The site on this ABM domain-containing protein from Nocardia posed a mixed chemical problem. Helices, a loop and a strand presented hydrophobic side chains beside charged ones, along with exposed backbone groups, so a nanobody had to cover nonpolar surface without stranding the polar atoms around it. All structures and binding changes described here came from computed models of the interface, and none was measured.

The target sequence was: MIAVIAELIVQDGKGAELEAVVADLVGQIERNEPGNRAYRLVRSQSDPNSYRIFELYDDQSALEAHGKSEHFRAAGQRLAPLLAGAPKIEYFDAV

The starting nanobody was: EVQLVESGGGVVQPGGSLRLSCVASRIKLSGFQMAWYRQTPGNQRDWLATIIFFFLQFYADSVKGRFTVSRDNAKNTVYLQMNSLRPEDTALYYCRDETGGYWGQGTLVTVSS

Co-folded model of the target and the binder:
Amino acid sequence: MIAVIAELIVQDGKGAELEAVVADLVGQIERNEPGNRAYRLVRSQSDPNSYRIFELYDDQSALEAHGKSEHFRAAGQRLAPLLAGAPKIEYFDAV
Amino acid sequence: EVQLVESGGGVVQPGGSLRLSCVASRIKLSGFQMAWYRQTPGNQRDWLATIIFFFLQFYADSVKGRFTVSRDNAKNTVYLQMNSLRPEDTALYYCRDETGGYWGQGTLVTVSS
Repeated sequence: MIAVIAELIVQDGKGAELEAVVADLVGQIERNEPGNRAYRLVRSQSDPNSYRIFELYDDQSALEAHGKSEHFRAAGQRLAPLLAGAPKIEYFDAV
Repeated sequence: EVQLVESGGGVVQPGGSLRLSCVASRIKLSGFQMAWYRQTPGNQRDWLATIIFFFLQFYADSVKGRFTVSRDNAKNTVYLQMNSLRPEDTALYYCRDETGGYWGQGTLVTVSS
């Protein structure tokens, strides 16, 4: 099982738009990615522009299916202009 | 062992173009985050561009509109297309596997008349 933690820093005033894009993406993941176990957007309590996404996948193939999906590509195109910079993404083995 | 090999550097006139390549050996690049950096005299490596998966691209303001990062998973290769090159783009260029924290050895780009 593979875990992912993504750090997303949103531009000032763009948080609601980011949240809407991710909510739509979560719905599409639930419908189309049987290998995804979790996909949760969270917002920092101390910095409203700072977000994390916590993700869990069955294996490498499930993670690759997510990365290749059209719904992820479409969400990425909508997310990119909302971000203050490149996301920081870290991969973990779930223990 | 994971190894990253940059190539495509050289000497080019201002306004010219170069395409850099970064080939990964023994590394799975699908789903990975890859980036390009450059280092000028003064010992600071500056971030230029990041590509996540096959399509999600981010750029530093200094290169936005002139540089394009892309990848070809079949070839385990990440590219940096550099257009409208300027003398200040002269640097040692590195690719980095941000997932594993690995650096390449660098490829030199010189922009001069």

Numbering runs sequentially along each chain, with no antibody scheme, and every replacement is in the binder. At the start, CDR2 supplied most of the interface, with binder F53, F54, F55 and L56 along the target's helical surface and T50, I52 and F58 around its A86–P87 loop. Binder Q33 in CDR1 and T99 in CDR3 reached the adjoining strand.

The first candidate combined T50→S and F53→I, which were predicted to be detrimental to binding. Binder T50 had rested against target A86, and F53 against target G67 and F72. The variant could not be placed reliably, but losing a methyl group and a flat ring plausibly left too little nonpolar cover.

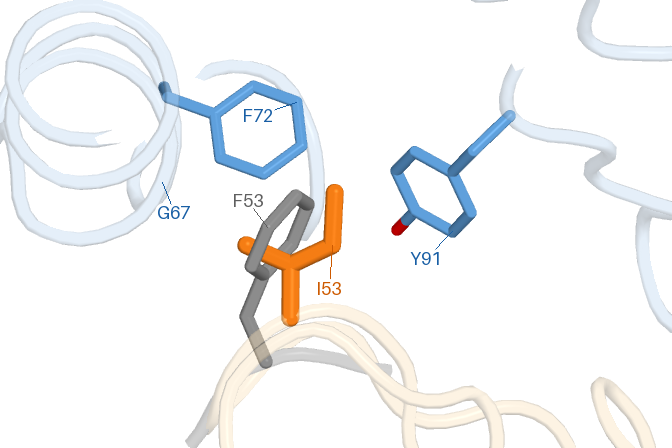
F53→I beside target G67, F72 and Y91, with the old side chain gray, the new one orange and target residues blue. Only one of the repeated predictions is pictured each time, with dashes for its possible hydrogen bonds; the description keeps to bonds found in a majority of the models.

The candidate with F32→V, F54→S and F55→L was computed to be affinity-lowering. It removed three rings, which had respectively grazed target Y91, lain along K68 and covered F72 and R73. Again no dependable pose emerged, and the loss could not be assigned to any one ring.

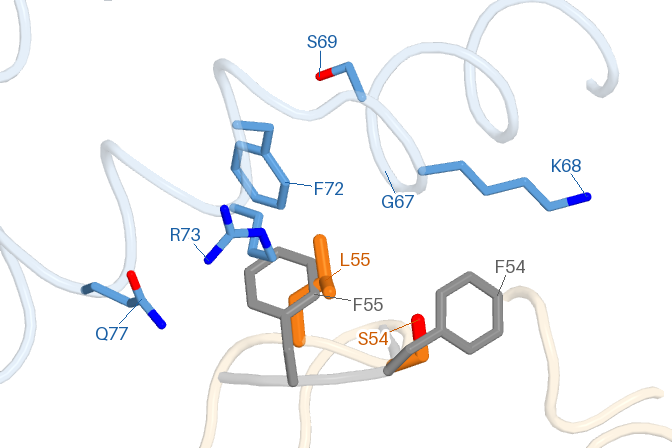
F55→L and F54→S near target K68, F72 and R73.

Introduced together, F53→W and F54→D gave a greatly improved predicted affinity. The larger indole kept the contacts with target G67 and F72 and extended to E64. The aspartate exchanged packing against target K68 for a salt bridge with R73, while binder F55 gained a backbone hydrogen bond to target Q77. Broader coverage and charge pairing probably both helped, and this became the parent sequence.

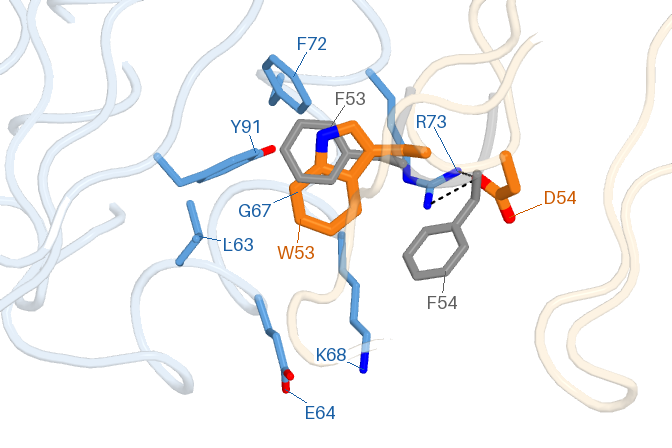
F53→W and F54→D among target E64, G67, K68, F72 and R73.

With G31→N, F32→Y and F55→W, the model suggested weaker binding than for the parent sequence. Binder N31 made a backbone hydrogen bond to target Y91, while Y32 found no stable partner. Binder W55 hydrogen-bonded to the backbone of target G67 and covered F72, R73 and G76, but the Q77 contacts disappeared and binder W53 left target F72. These trades did not clearly explain the decline.

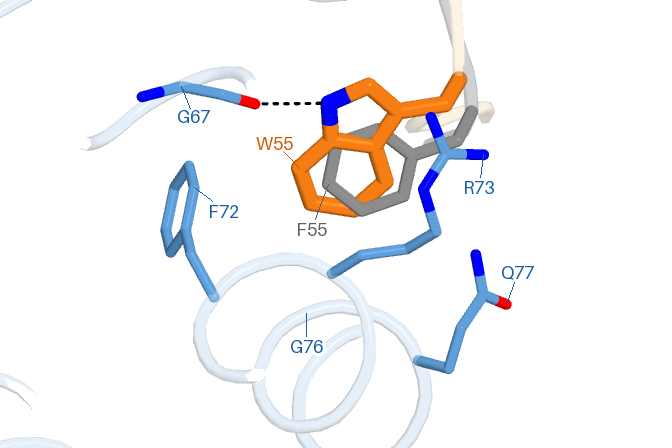
F55→W with target G67, F72, R73, G76 and Q77.

The predicted outcome of Q33→P, F55→W and L56→F was an improvement. In CDR1, proline gave up a hydrogen bond to the backbone of target P87 and leaned on I89 instead. Binder W55 repeated its contacts from the previous candidate, and F56 took over the leucine's place on target G76, where the lack of a side chain can accommodate a flat ring. Binder W53 shifted from target F72 to L63, and binder T99 traded packing against target Y91 for a hydrogen bond to the I89 backbone. Since W55 had now featured in both a loss and a gain, its surroundings seemed to matter. All three replacements entered the parent sequence.

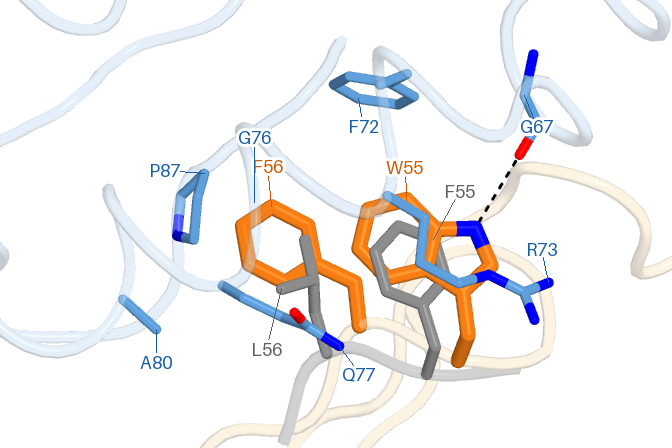
F55→W and L56→F against target G67, F72, R73, G76 and A80.

For binding to the target, G31→L with I52→M was modelled as detrimental. Leucine kept the glycine's backbone bond to target Y91 and added packing against Q60, L63 and Y91, while methionine reached I89 as well as P87. Binder W53 regained target F72, but the salt bridge from binder D54 to target R73 was lost, which may have outweighed the extra packing.

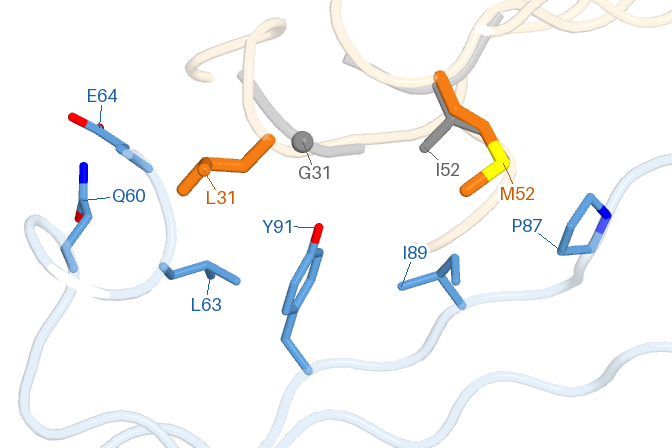
G31→L and I52→M near target Q60, L63, P87, I89 and Y91.

The pair S30→I and G31→N was predicted to preserve affinity. Isoleucine settled against target E64, which serine had only brushed. Asparagine retained the backbone bond to target Y91, hydrogen-bonded to Q60 and touched L63 and Y91. The added contacts brought no evident benefit, and the parent sequence stayed.

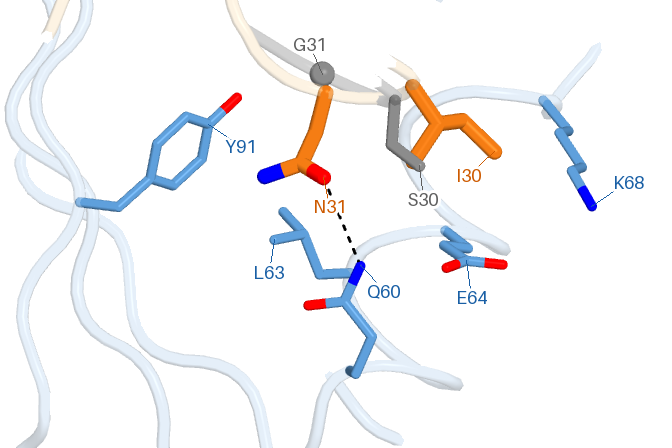
G31→N and S30→I near target Q60, L63, E64 and Y91.

When G31→A and W55→Y were introduced, predicted affinity was severely compromised. Alanine kept the backbone bond to target Y91. Tyrosine still bonded to the target G67 backbone and touched R73, but no longer covered F72 or G76. Binder F56 picked up target F72, and binder T99 lost its bond to target I89. The indole's breadth may therefore have mattered beyond its hydrogen bond, although the alanine could have contributed to the loss.

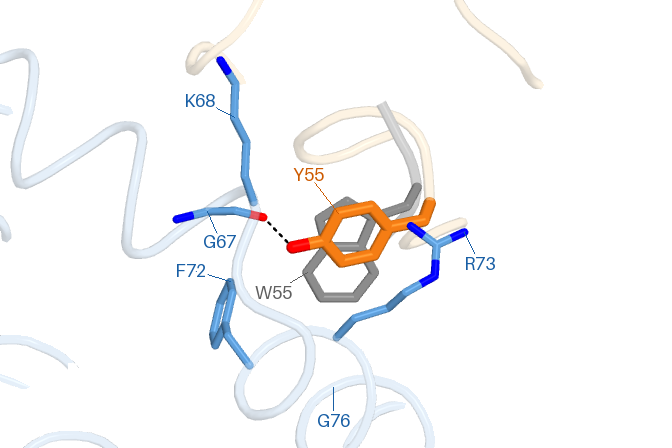
W55→Y with target G67, F72, R73 and G76.

The candidate carrying T50→I and W53→H was expected to bind far less tightly than the parent sequence. Isoleucine only skimmed target A86 and P87, and the small, polar histidine lay on G67 and F72 without reaching L63 or E64. Binder W47 and F56 gained contacts with the target loop, but the D54 salt bridge and the hydrogen bonds from binder G31 and T99 all vanished, suggesting a disturbance across the interface.

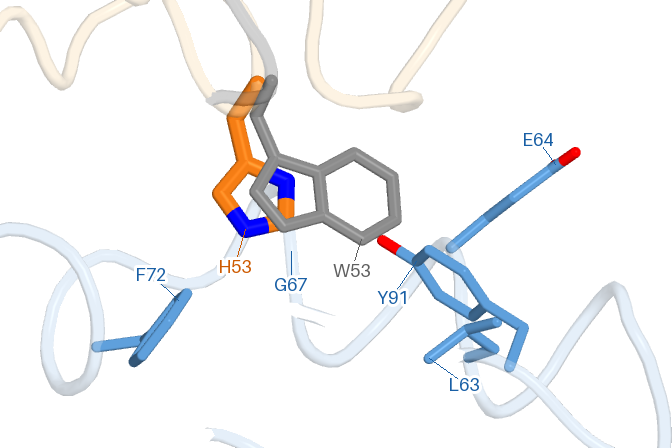
W53→H beside target L63, E64, G67 and F72.

For F32→K with W53→F, the computed outcome was a loss. Lysine scarcely met target Y91, against which binder F32 had by now been packing, and the smaller ring at 53 retreated from target L63 and E64 to G67 and F72. Binder T99 returned to packing against target Y91, and both it and binder G31 lost their hydrogen bonds to the strand. Reduced aromatic surface at either position could have been responsible.

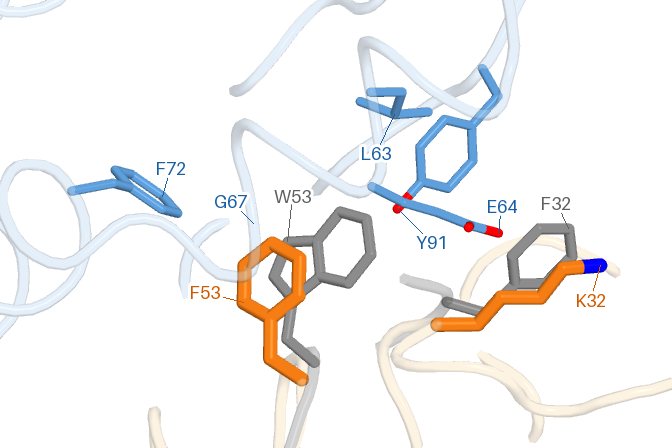
W53→F and F32→K near target L63, E64, G67, F72 and Y91.

G31→K with F58→Y was predicted to be strongly detrimental, and yielded no trustworthy pose. Binder G31 had lain against the backbone of target Y91, and F58 in a nonpolar patch formed by target A80, L83, A86 and P87. A hydroxyl could be costly to bury in that patch, as could a charge beside the strand.

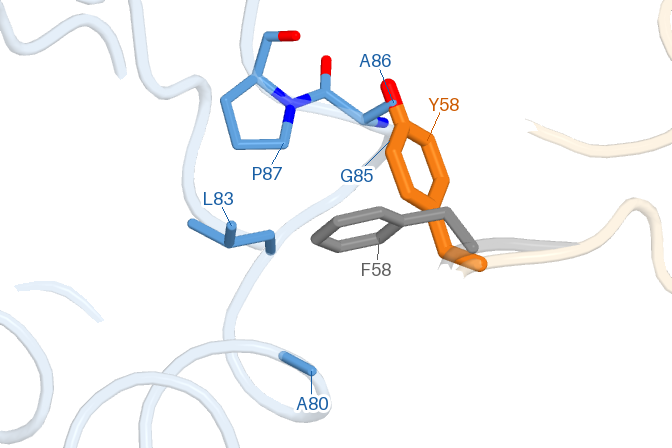
F58→Y near target A80, L83, A86 and P87, with the variant laid onto the earlier design's pose.

The combination of I52→P, F58→L and T99→I was computed to lower affinity sharply, and its position on the target was uncertain. Proline may have distorted CDR2 where isoleucine had met target P87. Leucine offered the nonpolar patch less surface, and isoleucine at 99 removed a hydroxyl from the residue that had bonded to the target I89 backbone.

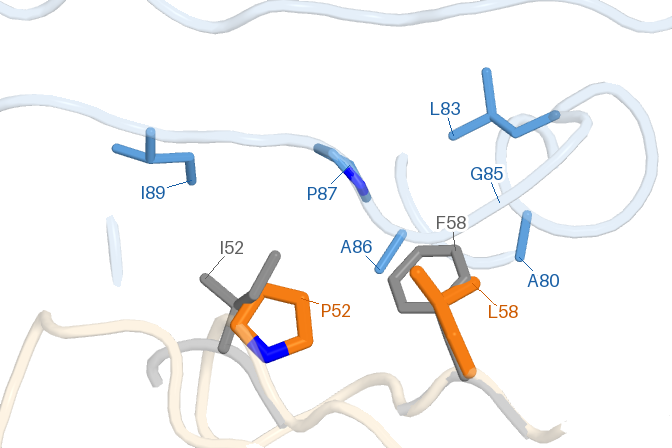
F58→L and I52→P near target A80, L83, P87 and I89, with the variant laid onto the earlier design's pose.

Introducing S30→D, G31→D and F58→Y left predicted affinity badly compromised, with no reliable pose. Two carboxylates in CDR1, where binder S30 had brushed target E64, could have been repelled by that glutamate. Tyrosine at 58 had now accompanied two large losses, though both times alongside a charge at binder position 31.

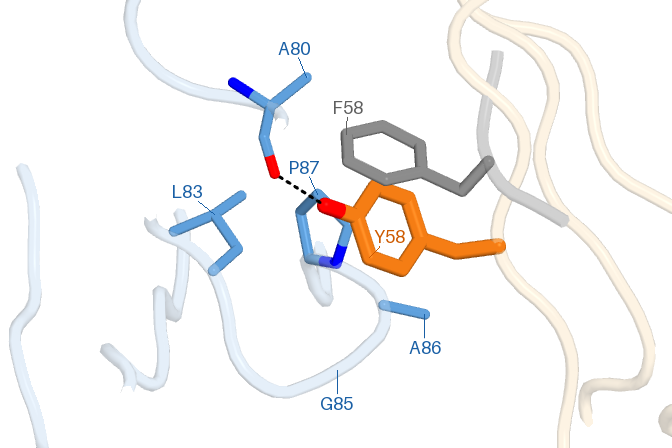
F58→Y by target A80, L83, A86 and P87.

With L29→Y and S30→R, the model suggested tighter binding than for the parent sequence. Binder L29 had made no lasting contact, whereas tyrosine spread across target I2, Q60, L63 and Y91, and neighboring binder K28 gained a backbone hydrogen bond to target Q60. Arginine, like serine, only grazed target E64. The ring was thus the likelier source of the gain, though it was not tested alone. Both replacements joined the parent sequence.

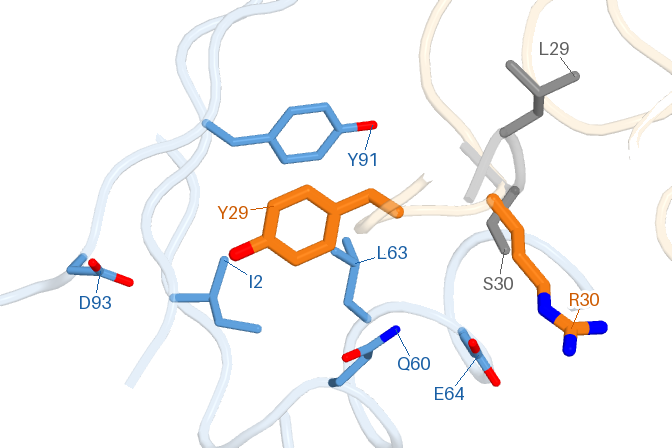
L29→Y and S30→R near target I2, Q60, L63, E64 and Y91, with the old binder laid onto the new pose.

The predicted outcome of Y29→H and W53→Y was essentially no change. Histidine still covered target I2, L63 and Y91 and hydrogen-bonded to Q60, while tyrosine moved from L63 and E64 to lie on G67 and F72. Binder R30 formed a salt bridge with target E64 and binder I52 reached target I89, perhaps offsetting the lost hydrogen bonds from binder K28 and T99. The parent sequence was retained.

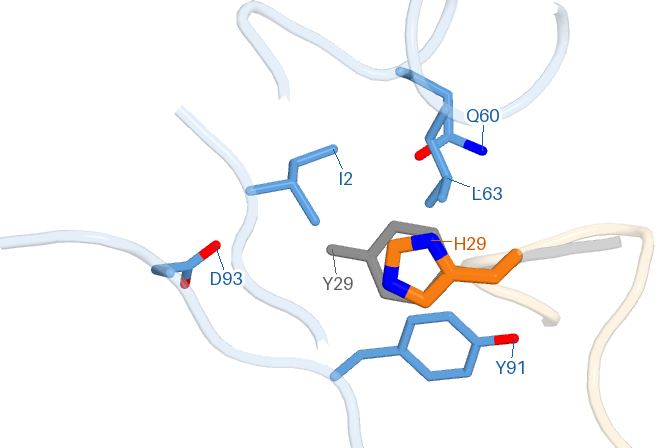
Y29→H among target I2, Q60, L63 and Y91.

I52→P with F56→Y was modelled as strongly detrimental, and no convincing pose was found. Binder I52 had rested on target P87, and F56 on target G76 and A80, a surface with little to offer a hydroxyl. Proline at 52 had accompanied a large loss before, making backbone strain a reasonable but unproven explanation.

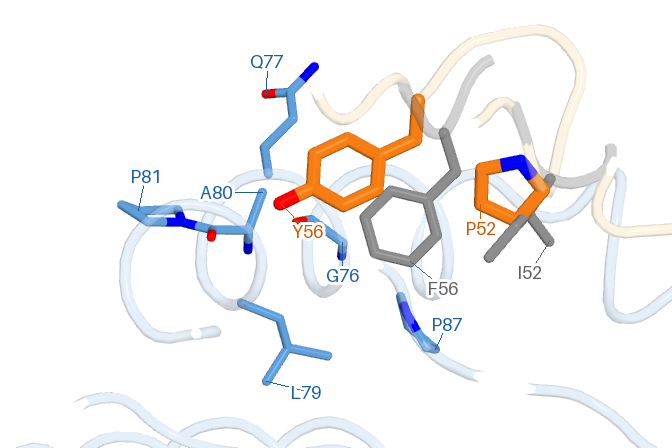
F56→Y and I52→P near target G76, A80 and P87, with the variant laid onto the earlier design's pose.

The best design overall therefore carried L29→Y, S30→R, Q33→P, F53→W, F54→D, F55→W and L56→F. It had a confidently modelled interface and was predicted to bind far better than the starting nanobody.

Its sequence was: EVQLVESGGGVVQPGGSLRLSCVASRIKYRGFPMAWYRQTPGNQRDWLATIIWDWFQFYADSVKGRFTVSRDNAKNTVYLQMNSLRPEDTALYYCRDETGGYWGQGTLVTVSS

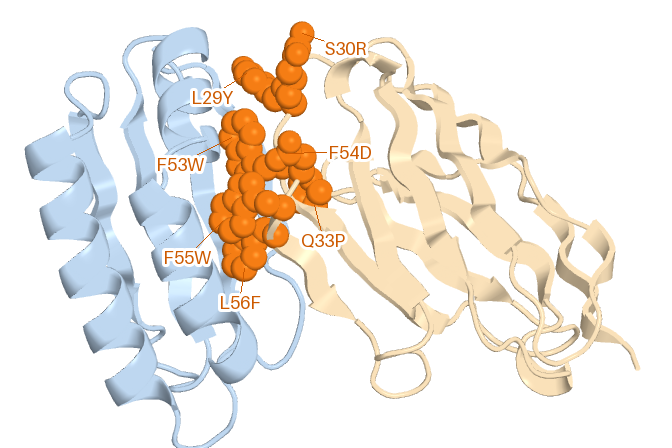
The final complex, with the target pale blue, the binder pale orange and side chains that differ from the start shown as orange spheres.

Against this target, the predictions favored broad aromatic cover supported by a few polar contacts. In CDR2, that meant tryptophans at binder positions 53 and 55 over the target surface from L63 to G76, an aspartate at 54 paired with target R73, and phenylalanines at 56 and 58 against target G76, A80, L83, A86 and P87. Binder T50 and I52 completed the cover of the loop. In CDR1, they favored a ring at 29 over target I2, L63 and Y91, with binder F32 and P33 against the strand, where T99 of CDR3 added a hydrogen bond. Histidine at 29 and tyrosine at 53 were tolerated together.

The predictions argued against most smaller side chains at binder positions 53 and 55, proline at 52, hydroxyls on the rings at 56 and 58, and charges at 31, although each was seen only in combination with other replacements. Extra contacts alone did not ensure better predicted binding, particularly when the salt bridge to target R73 was lost.